Student: What kind of surface does this antibody Fv cover on its target, a DUF2218 domain-containing protein?

Target: MLRSEARIVTDRPGRYLAQLCRHFSHKITTEWTDERGFADFGFGTCTLLAEDGTLVLLAQGTDEPGLSRVEYVVGDHLERFAARDGLTARWSRPSPT

Starting design: VH: QVELVQSGAEVKKPGESLKISCKGSGYTFTDFRIGWVRQAPGKGLEWMGEIYPGTDWTEYSPSFQGQVTISADKSISTAYLQWSSLKASDTAMYYCARAKLGLTYLDYWGQGTLVTVSS VL: DIALTQPASVSGSPGQSITISCTGTSSDPEDDYFISWYQQHPGKAPKLMIYEDSKRASGVSNRFSGSKSGNTASLTISGLQAEDEADYYCSSDEVYNLIYVFGGGTKLTVL

In silico complex, binder last:
């Protein structure tokens, strides 16, 4: 299972979590609360966490193409929703251990 | 030089299928989404939906969900708009346009494909 | 309902300045979006003129300027010329579902 994380500093992490999850829920299995969300794209998944001052995006895939697809789809949508705030998703992949 | 070149005008009858194309050149095709925009004769612009060719992720306007299929073949830098059964109300100009990933504006447009559906 | 409202037409004489408005309808004060402007001459594809409220696209004359105050965006054309006669559309991503939205369009007539 491959993983990637993006941490986005924002004063509105709960707003963006809800926007992303509501948007994806029209097409894929998605569930969320004010503080936590989950989206299953089939080719991978994304967990969303609204922490104080930070939106955390946790992408997973069974292979590199699946993980990359999650990164790009979620990143593109966040950046469009948050275009005026100028937020970007910078993904980092932990070393295998 | 960035170009989006669309397939030629079409004259069809109701019930026929149609697939029109939009070929991008002069840029990295998978860095951009391709959107489709309809303009009925004498009317305004309507966004129909979009595709990211790098992942085949598609989005549709609610007005067009289930009415058309948007697809792409990134190996030939081409996006498609497809109807399984045309109606007279599908008579319009259809534009493709690109947007860079993460951005909200359509920076280059194709020349348009006129589709005429009449009995 | 439509999220972006434009006047159906505006007119001006050569050399004048004119302004085209684009008013977004949103009840959420946290809705924060960018407006783009497109020019379309008869029989031609639309062309991007202004993006991110006020930035001119490459090759666009400095006679074209954009601004946004609250929920109203404005496209201003100074030194009006005959070739400015066209339809003008504002646009944005719709903030709830990322559905891209165009205004109804404004026909500019140069008298």
């Amino acid at each position: 299972m491959l993983r990637s994380e993006a941490r986005i500093v924002t004063d509105r992490p709960g707003r963006y979590l809800a926007q992303l999850c509501r948007h994806f829920s029209h097409k894929i299995t998605t569930e969320w609360t004010d503080e936590r969300g989950f989206a299953d794209f089939g080719f991978g998944t994304c967990t969303l966490l609204a922490e104080d001052g930070t939106l955390v995006l946790l992408a997973q895939g069974t292979d590199e193409p699946g993980l990359s697809r999650v990164e790009y789809v979620v990143g593109d949508h966040l950046e469009r929703f948050a275009a005026r705030d100028g937020l970007t998703a910078r993904w980092s992949r932990p070393s295998p251990t | 030089q960035v170009e989006l070149v669309q397939s030629g005008a079409e004259v069809k009858k109701p019930g026929e299928s149609l697939k029109i194309s939009c070929k991008g050149s002069g840029y990295t095709f998978t860095d951009f989404r391709i959107g489709w925009v309809r303009q009925a004769p004498g009317k305004g612009l309507e966004w129909m939906g979009e595709i990211y060719p790098g992942t085949d992720w598609t989005e549709y306007s609610p007005s067009f969900q289930g009415q058309v299929t948007i697809s792409a073949d990134k190996s030939i830098s081409t996006a498609y708009l497809q109807w399984s059964s045309l109606k007279a109300s599908d008579t319009a100009m259809y534009y493709c346009a690109r947007a860079k990933l993460g951005l909200t504006y359509l920076d280059y447009w194709g020349q348009g494909t006129l589709v005429t559906v009449s009995s | 309902d439509i999220a972006l409202t434009q006047p159906a037409s505006v007119s001006g004489s050569p050399g004048q300045s004119i302004t085209i408005s684009c008013t977004g309808t949103s009840s959420d004060p946290e809705d924060d979006y960018f407006i783009s402007w497109y020019q379309q001459h008869p029989g031609k594809a639309p062309k991007l003129m202004i993006y991110e409220d006020s930035k001119r696209a490459s090759g666009v004359s400095n006679r074209f300027s954009g601004s946004k105050s609250g929920n109203t965006a404005s496209l201003t054309i100074s030194g009006l010329q005959a070739e400015d006669e066209a339809d003008y559309y504002c646009s944005s991503d719709e903030v709830y579902n990322l559905i891209y939205v165009f205004g109804g369009g404004t026909k500019l007539t140069v008298l």

Tutor: A mostly helical one, where arginines mix with aromatic rings and a few acidic side chains. All structures and outcomes here are computed predictions, not measurements. H: and L: mark the antibody's heavy and light chains, target residues have no prefix, and numbering is sequential along each chain.

Student: Does H:Gly54Leu damage binding?

Tutor: It doesn't; predicted binding improves. The glycine in CDR-H2 has no lasting contact, whereas leucine rests against Tyr72, which H:Leu101 now meets too. Covering that ring with nonpolar side chains probably explains the gain. This mutant becomes the baseline.

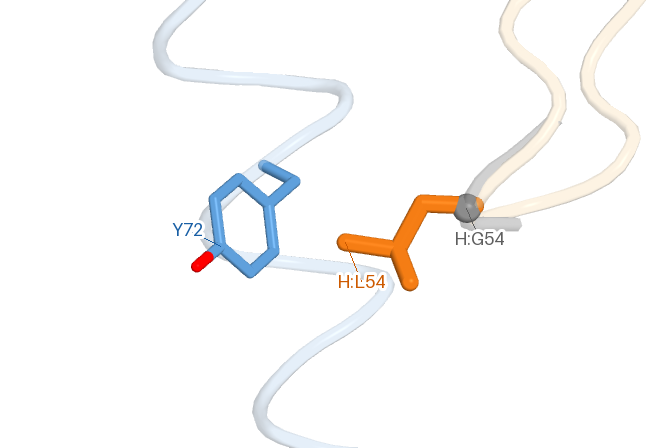
H:Gly54Leu beside Tyr72, with the old side chain gray, the new one orange and target residues blue. In every panel, a dashed line is a polar contact in that particular model; a bond that most other predictions lack is treated as absent in the text.

Student: Does H:Trp57Thr/L:Tyr33Trp bind less or more avidly than the baseline?

Tutor: Far less avidly, by prediction. In the baseline, H:Trp57 nestles among Phe24, Lys27, Ile28, Phe41, Val73 and His77, while L:Tyr33 has a backbone hydrogen bond with Arg84. The mutant cannot be placed reliably, so its contacts are unknown. Threonine seems too small to replace that broad ring, though either mutation could be responsible.

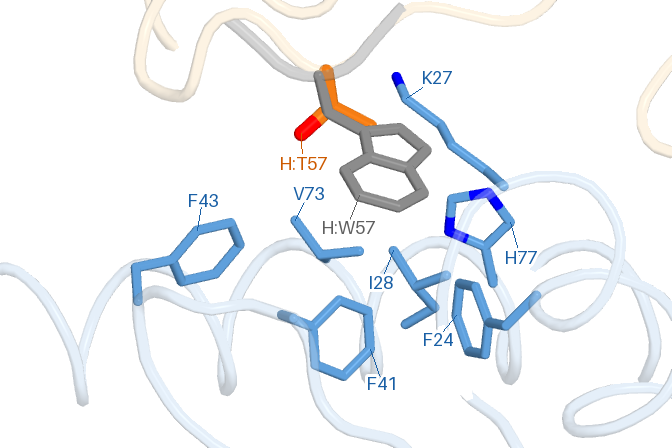
H:Trp57Thr laid onto the baseline pose, with Phe24, Lys27, Phe41, Val73 and His77.

Student: What happens to binding with H:Leu101Arg/L:Phe34Tyr?

Tutor: It is predicted to get much weaker. H:Arg101 lies against Tyr72 and Asp76 as leucine does, and L:Tyr34 keeps phenylalanine's contacts with Ala83 and Arg84. H:Tyr52 even gains a hydrogen bond to Asp76 and contact with His77. These contacts don't explain the drop.

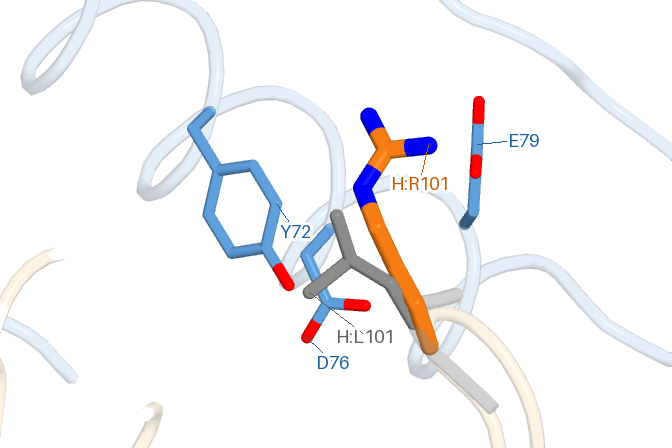
H:Leu101Arg with Tyr72, Asp76 and Glu79.

Student: If H:Glu50Lys/H:Tyr52Phe were made, would it lose grip?

Tutor: Yes, its modelled grip loosens greatly. H:Glu50 forms a salt bridge with Arg80, and lysine puts a positive charge beside that arginine instead. Either ring at H:52 touches Tyr72, so repulsion is the likelier cause, despite a salt bridge gained between L:Asp93 and Arg80.

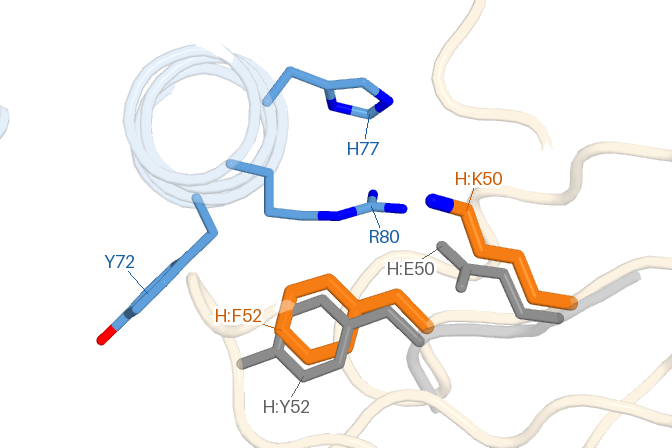
H:Glu50Lys/H:Tyr52Phe with Tyr72, His77 and Arg80.

Student: Is L:Glu94Asp harmful to binding?

Tutor: No, predicted binding is stable. The glutamate in CDR-L3 has no persistent partner on the target, and the shorter aspartate only grazes Phe81. The baseline keeps glutamate.

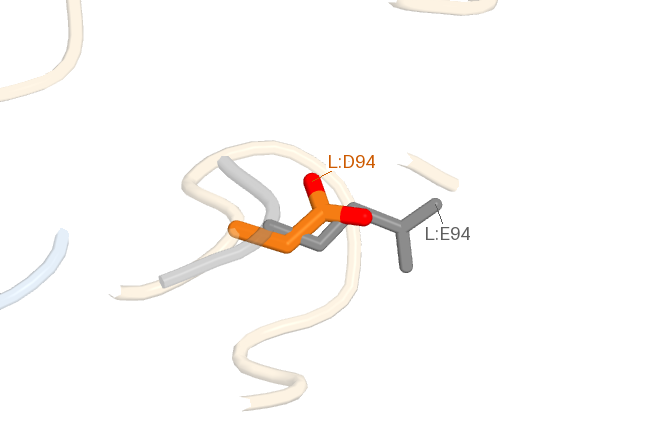
L:Glu94Asp, with no target residue near enough to draw.

Student: Is H:Gly102Lys/L:Glu30Tyr a less or more avid binder than the baseline?

Tutor: Much less avid, as computed. H:Lys102 keeps glycine's backbone hydrogen bond with Asp76 and adds a salt bridge to Glu79. But L:Tyr30 merely leans on Arg15, where glutamate makes a salt bridge and a backbone hydrogen bond. H:Tyr52 and H:Leu101 also leave Tyr72, and H:Thr104 leaves Arg80. The lost charge pair and disturbed packing may both matter.

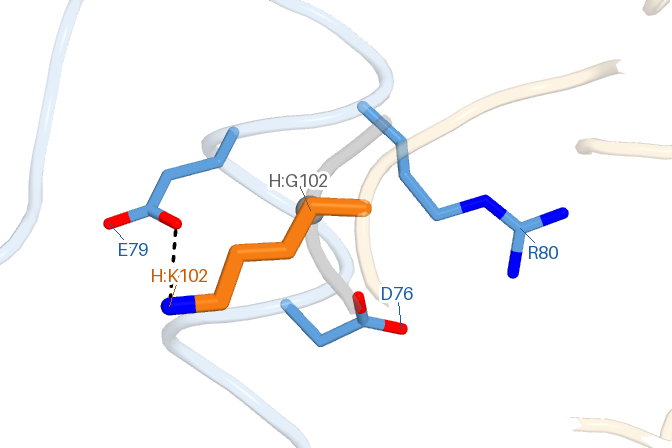
H:Gly102Lys with Asp76, Glu79 and Arg80.

Student: What happens if we go with H:Tyr52Asp/H:Leu101Arg?

Tutor: Predicted binding improves, and both mutations enter the baseline. H:Asp52 gives up tyrosine's contact with Tyr72 and sits near the like-charged Asp76, H:Arg101 retains leucine's contacts with Tyr72 and Asp76, and H:Thr55 stops resting on Arg69. None of that suggests a gain. Since the same arginine fares badly alongside L:Phe34Tyr, context appears to matter; perhaps H:Asp52 balances its charge.

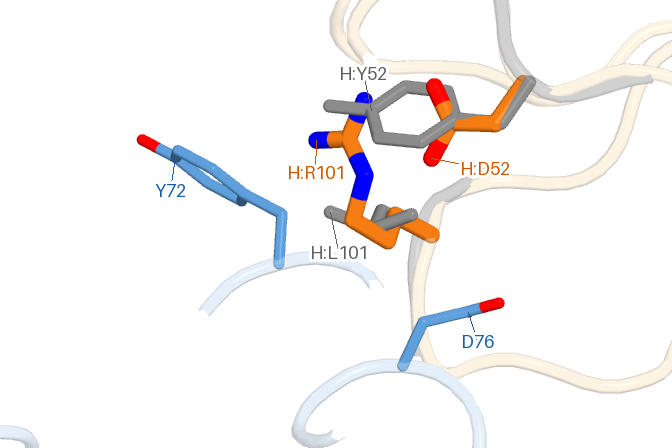
H:Tyr52Asp/H:Leu101Arg with Tyr72 and Asp76.

Student: Would H:Thr104Val lose grip on the target?

Tutor: No, its expected grip stays about the same. Both similarly shaped side chains lie against Arg80, suggesting that threonine's hydroxyl adds little. The mutation is not kept.

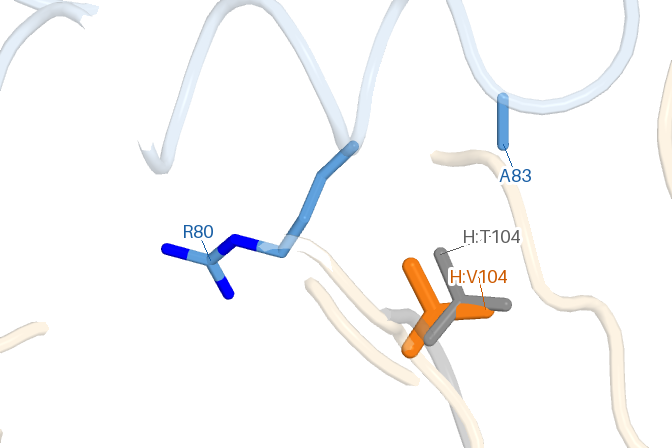
H:Thr104Val with Arg80 and Ala83.

Student: Assess whether H:Arg101Met/L:Tyr33Phe damages binding.

Tutor: It does; predicted binding suffers. Methionine keeps arginine's contact with Asp76 but loses Tyr72. L:Phe33 makes a backbone hydrogen bond with Arg84, which tyrosine only brushes in this baseline, while L:Val95 loses its own with Gln19. Removing the arginine may be the cost, but the pair leaves that open.

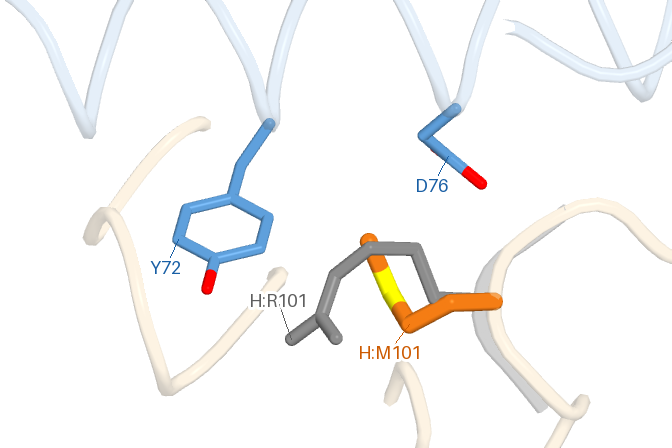
H:Arg101Met with Tyr72 and Asp76.

Student: Does H:Gly102Arg/L:Leu98Phe hold the target less or more avidly?

Tutor: Less avidly, in the prediction. H:Arg102 trades glycine's backbone hydrogen bond for salt bridges with Asp76 and Glu79, but H:Arg33 loses its bridge to Asp76, H:Arg101 leaves Tyr72 and H:Thr104 leaves Arg80. L:Phe98 keeps Phe81 while exchanging leucine's His77 and Arg80 contacts for Gln19 and His23. The larger side chains seem to gain partners by displacing existing interactions.

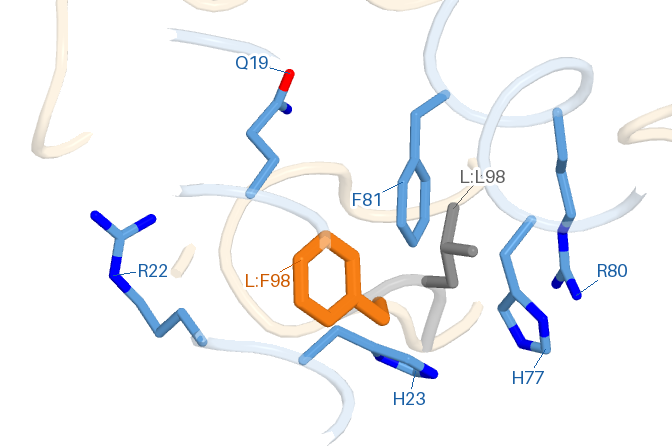
L:Leu98Phe with Gln19, His23, His77, Arg80 and Phe81.

Student: What does L:Asn97Asp do to binding?

Tutor: Very little; predicted binding is roughly unchanged. A backbone hydrogen bond with His23 gives way to a hydrogen bond with His26, apparently an even exchange. Asparagine stays.

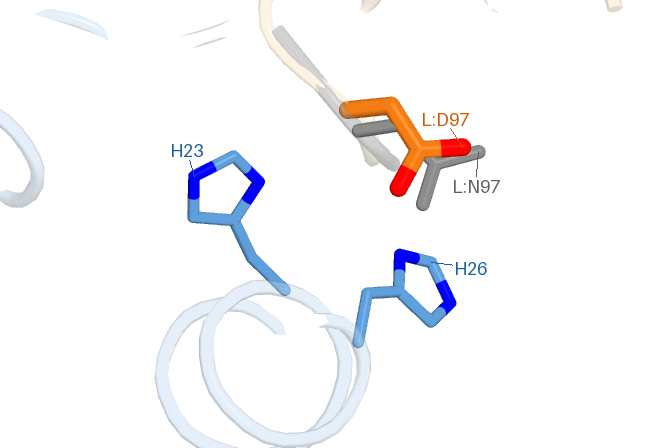
L:Asn97Asp with His23 and His26.

Student: Would the grip loosen with L:Asp28Asn/L:Tyr96Asp?

Tutor: No, the modelled grip is much the same. Neutralizing L:Asp28 removes its salt bridge to Arg15, while L:Asp96 replaces tyrosine's glancing contacts with a bridge to Arg22. L:Val95 also loses its backbone hydrogen bond with Gln19. Gains and losses may cancel, and the baseline stands.

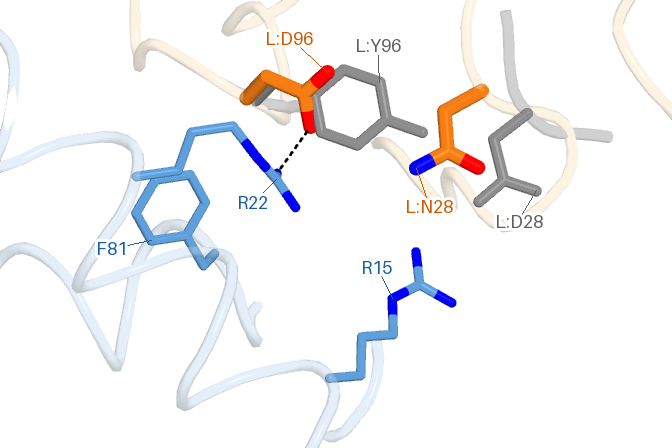
L:Asp28Asn/L:Tyr96Asp with Arg15, Arg22 and Phe81.

Student: Does H:Leu103Lys impair binding?

Tutor: It doesn't; computed binding holds steady. Either side chain scarcely reaches Arg80, which may be why the added positive charge is tolerated. Leucine remains.

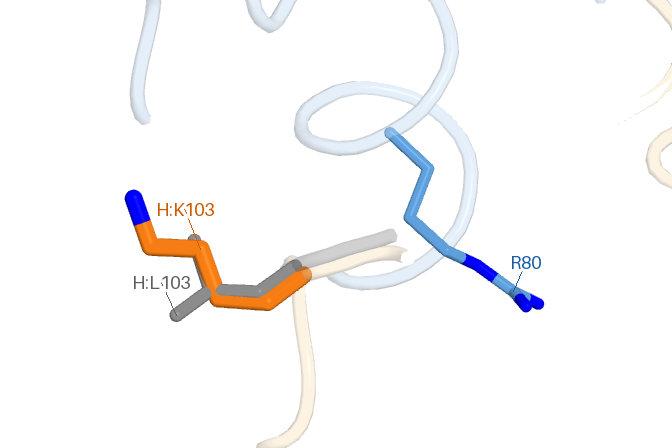
H:Leu103Lys with Arg80.

Student: Is binding less or more avid with L:Phe34Leu/L:Val95Ser?

Tutor: More avid, by prediction, so this becomes the baseline. L:Leu34 sits against Ala83 and Arg84 as phenylalanine does, and L:Ser95 preserves valine's backbone hydrogen bond with Gln19. L:Asp31 loses its salt bridge to Arg15. The contacts leave the improvement unexplained, and neither mutation can take sole credit.

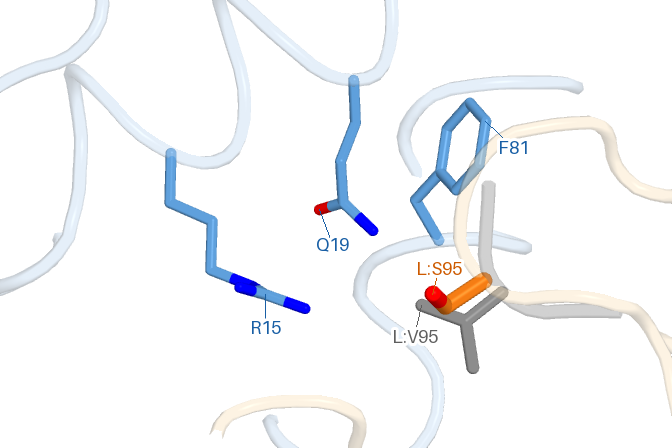
L:Val95Ser with Arg15, Gln19 and Phe81.

Student: How does binding respond to H:Thr55Glu/H:Gly102Asp?

Tutor: It is predicted to weaken sharply. In the baseline, H:Thr55 touches Val73 and has a backbone hydrogen bond with Arg69, while H:Gly102 has one with Asp76. No dependable bound arrangement emerges for the mutant. An acid beside Asp76 could be repelled, and glutamate may fit poorly against Val73, but both ideas are inference.

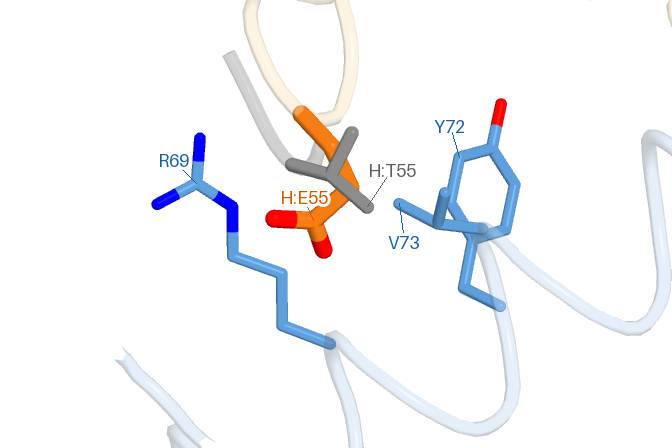
H:Thr55Glu with Arg69, Tyr72 and Val73.

Student: Which design ranks highest overall?

Tutor: The one carrying H:Tyr52Asp/H:Gly54Leu/H:Leu101Arg/L:Phe34Leu/L:Val95Ser. It is predicted to bind far better than the start, with a confidently modelled interface.

Its sequence: VH: QVELVQSGAEVKKPGESLKISCKGSGYTFTDFRIGWVRQAPGKGLEWMGEIDPLTDWTEYSPSFQGQVTISADKSISTAYLQWSSLKASDTAMYYCARAKRGLTYLDYWGQGTLVTVSS VL: DIALTQPASVSGSPGQSITISCTGTSSDPEDDYLISWYQQHPGKAPKLMIYEDSKRASGVSNRFSGSKSGNTASLTISGLQAEDEADYYCSSDESYNLIYVFGGGTKLTVL

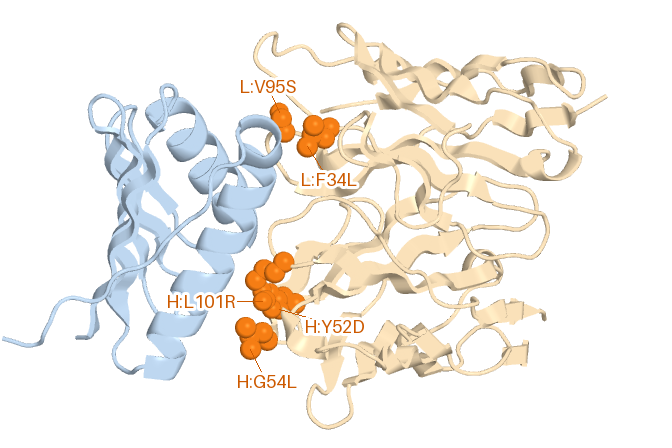
The whole final complex, target pale blue and binder pale orange, with side chains that differ from the start as orange spheres.

Student: What does this target want from a binder?

Tutor: The predictions favor nonpolar cover for its aromatic residues: leucine at H:54 against Tyr72, the only gain traced to a single mutation, and probably a large ring at H:57 among Phe24, Phe41 and His77. They also favor acids facing its arginines. In the best design, H:Glu50 pairs with Arg80, L:Asp28 and L:Glu30 with Arg15, and L:Asp32 and L:Asp53 with Arg84, though not every salt bridge appears essential. H:Arg33 pairs with Asp76, H:Glu59 hydrogen-bonds to His23 and His77, and L:Leu98 lies against Phe81.

Arginine at H:101 is favored together with aspartate at H:52, as is leucine at L:34 with serine at L:95. Positions L:94, L:97, H:103 and H:104 tolerate the substitutions tried. The predictions argue against a positive charge at H:50, a small residue at H:57, or a charged side chain replacing H:Gly102, although each warning rests on paired mutations. An added salt bridge seems to offer little when existing contacts are lost along with it.